The target is a PqqD family protein from a Deltaproteobacteria bacterium, and the sequence used here may represent one domain of it. The binding site lies largely on its β-strands and extends onto neighbouring loops and helices.

Target sequence: MRDPPERRNPVKQECERFSPDTIVQATPGKTFSAVEDEVVILDLEKGTYFALDEVGRFVWERLQAPKGVEELEAAILETYEVEPDVCRNDLLELLADLDRQGLIEIVE

The starting design is a minibinder of 80 residues: INFPIKKINLPSSDENGKIFLLKALIGIWNNSDLSEEEKYDAADFIIAAIKNEEEFEEIAKYFSEEDVLILKVVFKKKLQ

Predicted structure:
Amino acid sequence: MRDPPERRNPVKQECERFSPDTIVQATPGKTFSAVEDEVVILDLEKGTYFALDEVGRFVWERLQAPKGVEELEAAILETYEVEPDVCRNDLLELLADLDRQGLIEIVE
Amino acid sequence: INFPIKKINLPSSDENGKIFLLKALIGIWNNSDLSEEEKYDAADFIIAAIKNEEEFEEIAKYFSEEDVLILKVVFKKKLQ
Repeated sequence: MRDPPERRNPVKQECERFSPDTIVQATPGKTFSAVEDEVVILDLEKGTYFALDEVGRFVWERLQAPKGVEELEAAILETYEVEPDVCRNDLLELLADLDRQGLIEIVE
Repeated sequence: INFPIKKINLPSSDENGKIFLLKALIGIWNNSDLSEEEKYDAADFIIAAIKNEEEFEEIAKYFSEEDVLILKVVFKKKLQ
């Protein structure tokens, strides 16, 4: 059996920093606009931008106010047909990616 | 369901990606409380995505007359 893949993907280790009780929100001051099913987020200070697809947009829009990770998971499960374990893993990966880009922050 | 976070592929040669980006930037501009300095920064993104004066005139229709002046300043700088 292979070792856990943590060495192949540092994002996976960062996902484990988000517990169900963790509260997150979009970093203040990021501007964004919806286009079709997606959202584009602009970071004027860095001169960069990011696109999120439909489900990423769903999460981003809810993160405009502080939200618990468990709360986000529940909202996804209510809206989309997905297995709970898949939802949790994919949500944690998304949050880790957004955190790495400075687009979200943990609220203590 | 798949949760890909994607960095925007820069649409330098892809017309669909360019249109997508321009729509997003126009939306940001018109729906955000951008300062004048932030508008000049955002204009850099917009103007980088257009090729010529015809494309400029087309996008200008989505902005106020006051904001078009900002876009014109940035556009003329690019032409130099």

In this design, the binder's N-terminal loop runs along target residues including V55, F50 and Y49. Its first helix places F20, L21, A24 and I28 against the strands, while F45 in its second helix covers the target's L42, L44 and G47 to Y49. All structures and effects on binding described here are computed rather than measured. Each variant is made from, and compared with, the best design so far, and mutated positions always belong to the binder.

The first variant combines L to Y at position 10 with I to L at position 28, and is predicted to be deleterious. Originally, L10 in the loop rests on the target's Y49, and I28 contacts the target's T31, F32, S33 and L42. The variant cannot be placed reliably on the target, so neither the larger aromatic group nor the altered branching can be singled out as the cause.

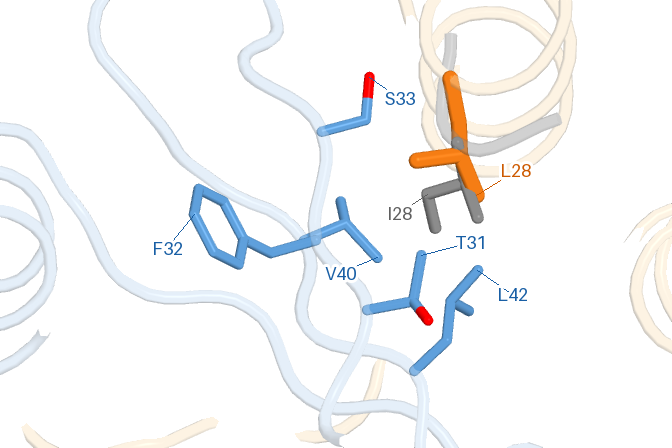
I to L at position 28 beside target T31, F32, S33 and L42, with the old side chain in gray, the new one in orange and target residues in blue. Each close-up shows one of several predicted models, with close polar atoms joined by dashes; some don't hold up in repeat predictions, and the text doesn't count them.

Mutating K to R at position 6 is predicted to be neutral. The lysine in this loop has no stable partner, whereas arginine forms a salt bridge with the target's E38. Binder L25 meanwhile loses its packing against target L42, which may offset the new charge pairing. The starting design is retained.

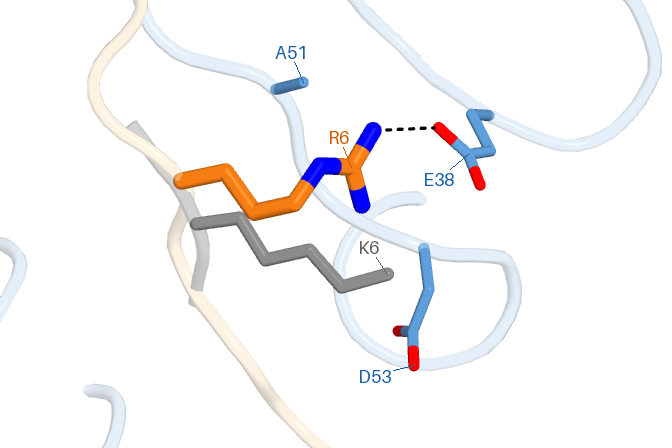
K to R at position 6, with target E38, A51 and D53.

A to G at position 24, in the first helix, is predicted to be beneficial. The alanine methyl group packs against the target's V40, while glycine only grazes S33, V35 and V40. Elsewhere, binder F20 gains contact with target A51 and binder I5 with target L91, although binder F45 loses target L44. Removing the methyl group may let the helix settle more closely on the strands, outweighing glycine's usual cost to helix stability. The mutation is carried forward.

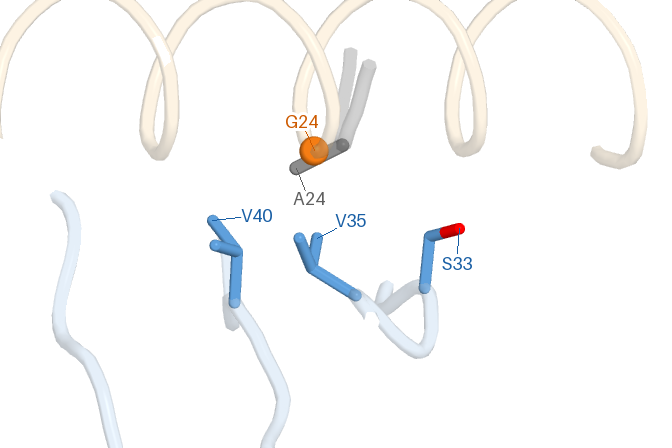
A to G at position 24, with target S33, V35 and V40.

Introducing L to K at both positions 10 and 21 is predicted to be strongly deleterious. In the best design so far, L10 only brushes the target's Y49 and F50, while L21 in the first helix packs against that same tyrosine. No reliable binding arrangement emerges for the variant. Placing charged groups against this aromatic surface is plausibly costly, though the two mutations cannot be separated.

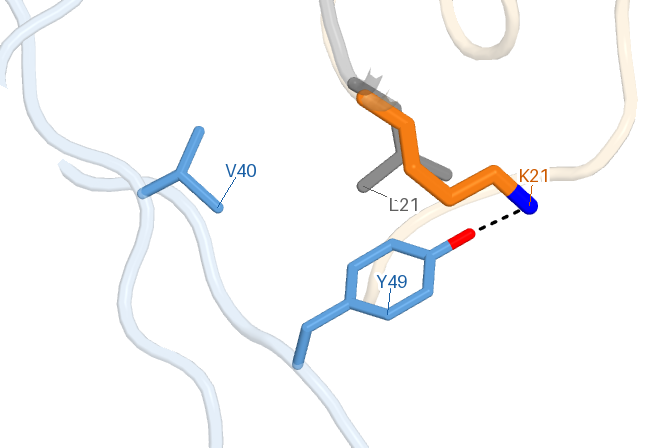
L to K at position 21, with target V40 and Y49.

For F to Y at position 20, the predicted effect is strongly deleterious. From the first helix, phenylalanine contacts the target's V35, E38, V40 and A51. Tyrosine keeps all but A51 and adds a hydrogen bond to target E38. Its hydroxyl may shift the ring or be costly to remove from water, so an added hydrogen bond need not improve an interface.

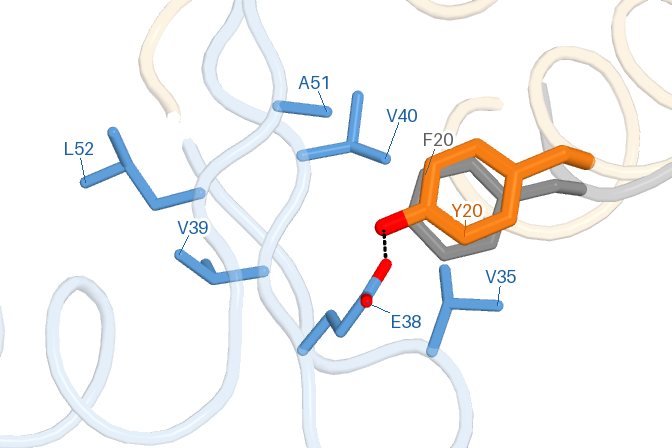
F to Y at position 20, with target V35, E38, V40 and A51.

F to D at position 20 is also predicted to be strongly deleterious, and it leaves the binder's placement uncertain. Aspartate is too short and polar to replace a ring lying across the target's V35 and V40. It would also bring a negative charge near the target's E38, so lost packing and repulsion are both reasonable explanations.

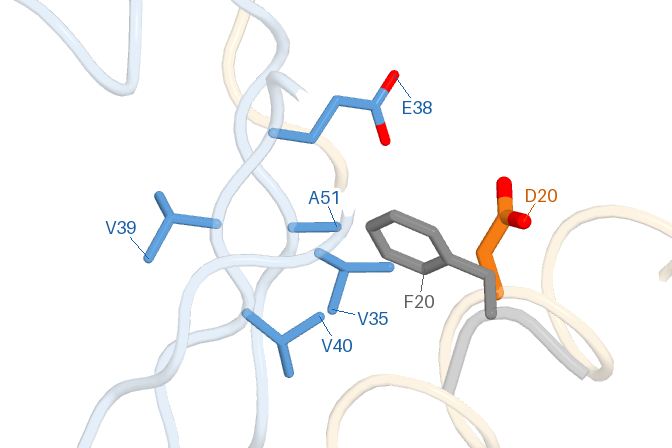
F to D at position 20, with target V35, E38, V40 and A51.

The variant with L to G at position 21 is predicted to be deleterious. Leucine packs against the target's Y49, which glycine can scarcely reach. Contacts in the binder's loop shift as well: I8 moves from target F50 to A51, and I5 and K6 lose target L91 and D53, respectively. Binder I28 gains target V40, but this apparently does not compensate. Unlike the methyl group at position 24, this side chain seems to provide useful support.

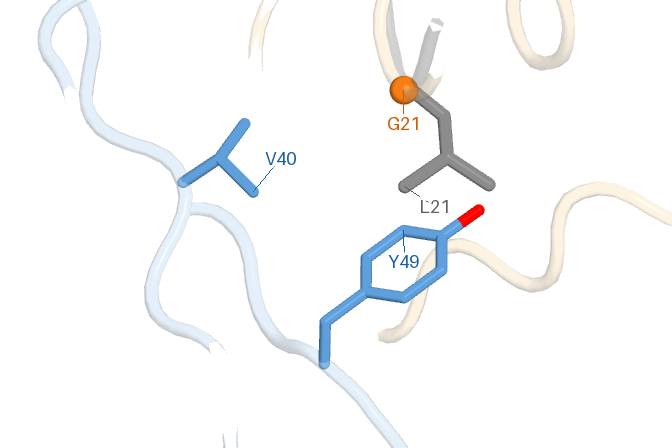
L to G at position 21, with target V40 and Y49.

Further along the first helix, G to Q at position 27 is predicted to be deleterious. Glycine makes only marginal contact with the target's S33, whereas glutamine forms hydrogen bonds to that serine and to the backbone of target A34. These gains do not explain the outcome, although the cost of immobilising and dehydrating a flexible polar side chain might.

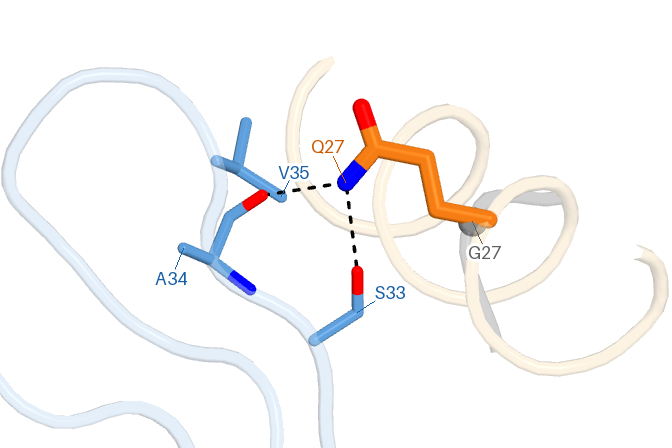
G to Q at position 27, with target S33, A34 and V35.

Together, F to M at position 3 and K to R at position 23 are predicted to be beneficial. In the best design so far, F3 in the loop only skims the target's D90, while the more flexible methionine packs against target V55 and Y80. In the first helix, arginine preserves lysine's contact with target V35. The backbone of binder G24 gains a hydrogen bond to target S33, and binder F45 and I46 pick up target L44 and L42, respectively. In exchange, binder L25 and I28 lose target L42, and I28 also loses target F32. The interface thus appears to resettle broadly, and neither mutation can be credited alone. Both are carried forward.

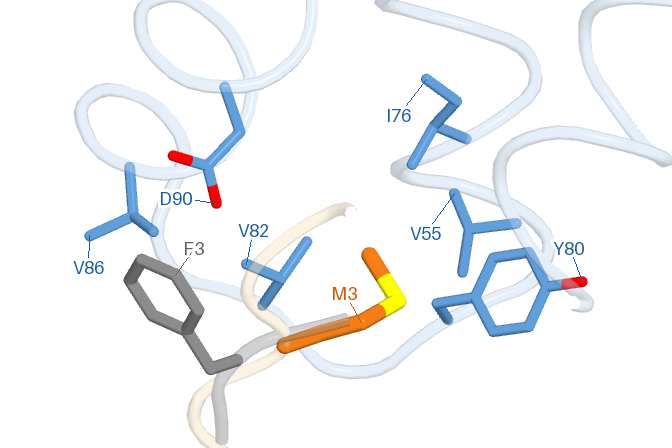
F to M at position 3, with target V55, Y80 and D90 among the surrounding residues.

A neutral effect is predicted for S to T at position 32, in the loop after the first helix. Neither side chain holds a lasting contact with the target, which may explain why the extra methyl group matters little. Binder P4 and I5 gain contacts with target D53 and L98, respectively, without a clear advantage, and serine is kept.

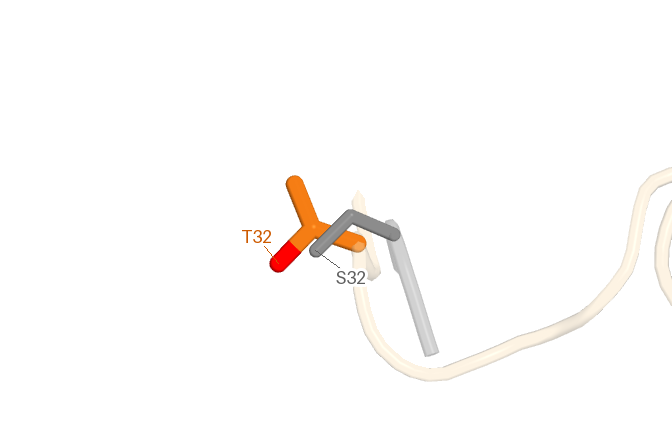
S to T at position 32, with no target residue near enough to be drawn.

Pairing L to F at position 10 with D to L at position 41 is predicted to be deleterious. L10 now packs against the target's F50, and phenylalanine does the same. In the second helix, leucine remains at the fringe of target L44, as aspartate does. Binder P11 gains target A51, while binder M3 loses target V55. The added hydrophobic bulk finds no new partner at either position, though which mutation carries the penalty is unresolved.

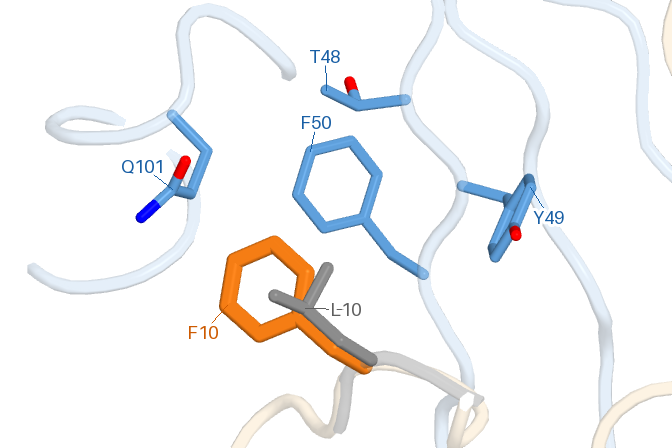
L to F at position 10, with target T48, Y49, F50 and Q101.

G to Q at position 24 is predicted to be strongly deleterious. Glycine sits close enough to the strands for its backbone to hydrogen-bond with the target's S33, and glutamine yields no dependable model of the complex. Taken with the preference for glycine over alanine, this suggests that there is little room for a side chain here.

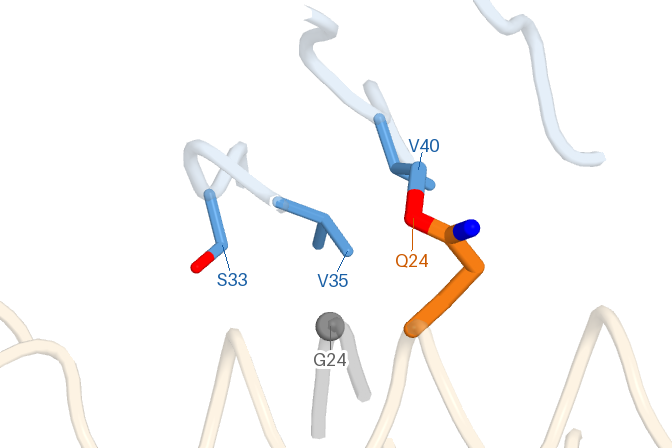
G to Q at position 24, with target S33, V35 and V40.

With L to F at position 21, the predicted effect is strongly deleterious. Leucine rests against the target's Y49, but the phenylalanine variant cannot be positioned with confidence. A rigid ring may be too bulky for the space. Since glycine is also disfavoured, the position seems to need a particular size and shape as well as hydrophobicity.

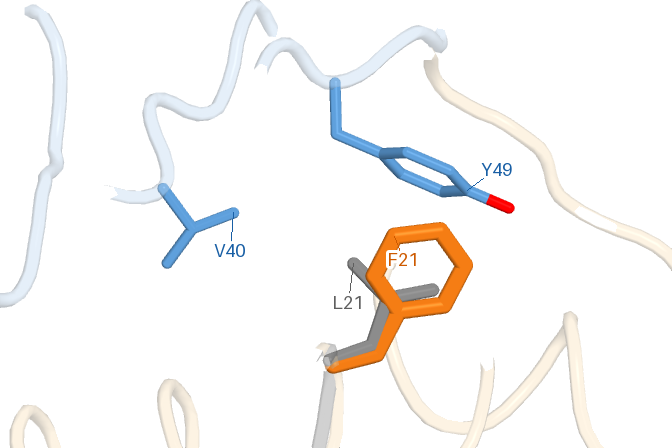
L to F at position 21, with the variant superimposed on the earlier design's pose beside target V40 and Y49.

The combination of F to L at position 20 and G to Q at position 27 is predicted to be strongly deleterious. Beforehand, F20 spans the target's V35, E38, V40 and A51, and G27 lies just within reach of target S33; the variant's contacts cannot be assigned reliably. Glutamine alone carries a smaller penalty in an earlier design, so losing the ring probably adds to the damage, although leucine is not tested by itself.

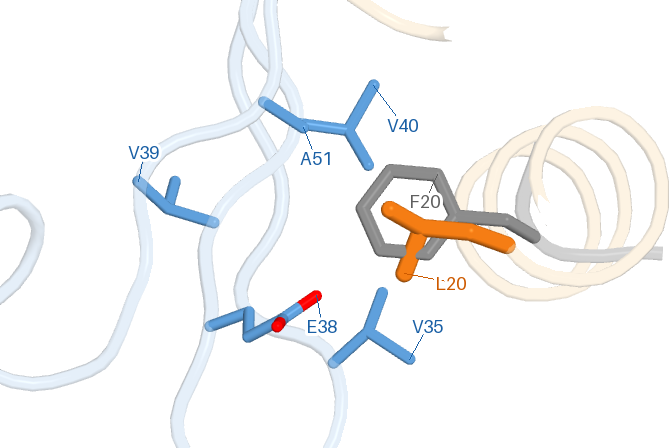
F to L at position 20, with target V35, E38, V40 and A51.

At the N-terminus, I to S at position 1 is predicted to be neutral. Isoleucine lightly touches the target's E81 and V82, and serine only E81. Binder M3 also loses its contact with target V55. The terminal side chain appears to contribute little, and the mutation is not adopted.

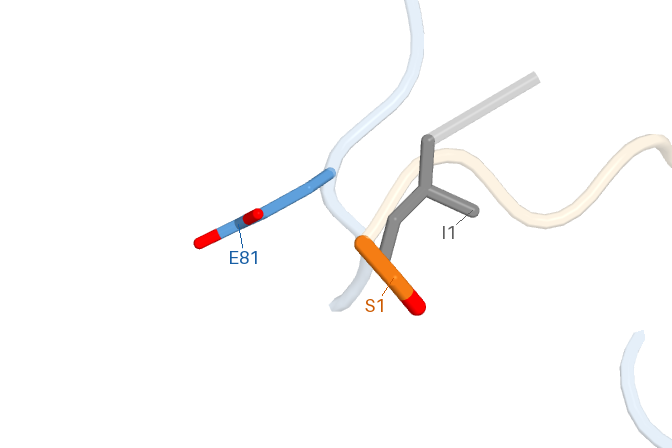
I to S at position 1, with target E81.

In the second helix, F to L at position 45 is predicted to be beneficial. Phenylalanine contacts the target's L42, L44, G47, T48 and Y49, of which leucine keeps L42, G47 and Y49. At the same time, binder I28 regains target L42, and binder D41 comes to pack against target L44. The smaller side chain may preserve the central hydrophobic contact while letting its neighbours approach. The mutation is kept.

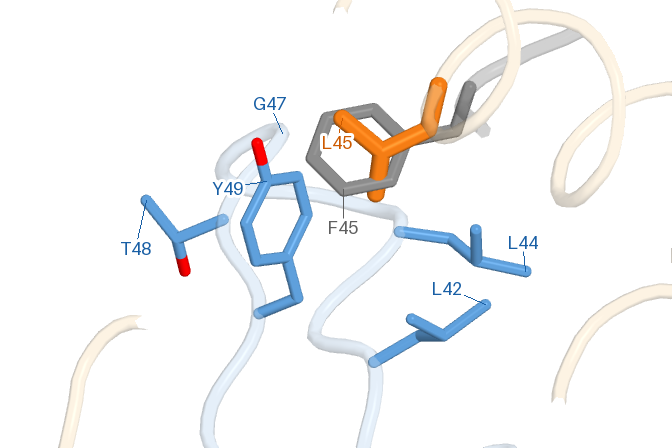
F to L at position 45, with target L42, L44, G47, T48 and Y49.

This variant is the best design overall, combining F to M at position 3, K to R at position 23, A to G at position 24 and F to L at position 45. It is predicted to be far better than the starting design, and its interface is modelled with confidence.

Final sequence: INMPIKKINLPSSDENGKIFLLRGLIGIWNNSDLSEEEKYDAADLIIAAIKNEEEFEEIAKYFSEEDVLILKVVFKKKLQ

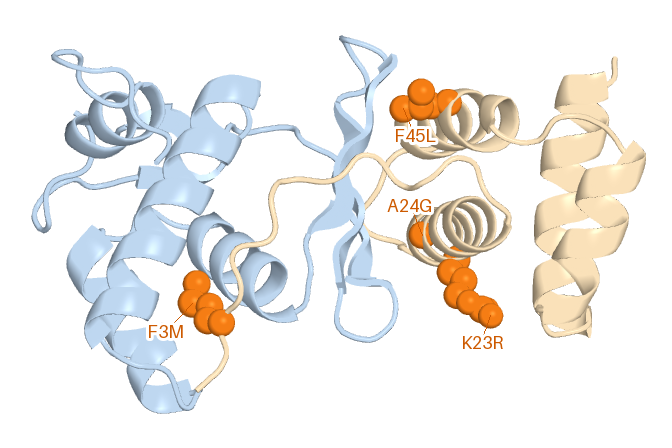
The final complex, with the target in pale blue, the binder in pale orange and side chains that differ from the start as orange spheres.

For this target, the predictions favour a binder whose first helix lies close against the strands. They call for phenylalanine at position 20 across target V35, E38, V40 and A51, leucine at position 21 against target Y49, and glycine at position 24, whose backbone hydrogen-bonds to target S33. Glycine is also preferred to glutamine at position 27. Around target L42, the favoured design presents the aliphatic side chains of I28, L45 and I46, with leucine preferred to phenylalanine at position 45. Binder M3 and R23, favoured as a pair, contact target V55 and V35, respectively. The binder's loop extends the interface through residues not tested by mutation: I8 packs against target F50, L52, D97 and L98, P11 lies over target Y49 to A51, and N9 forms a backbone hydrogen bond with target A51.

The predictions argue against tyrosine or aspartate at position 20, added bulk at position 24, glycine or phenylalanine at position 21, and paired lysines beside target Y49. New side-chain hydrogen bonds and a salt bridge bring no predicted gain where they are introduced, and the mutations at positions 1 and 32 make little difference. Overall, the predictions favour hydrophobic side chains of the right size, with glycine where the helix passes closest to the target.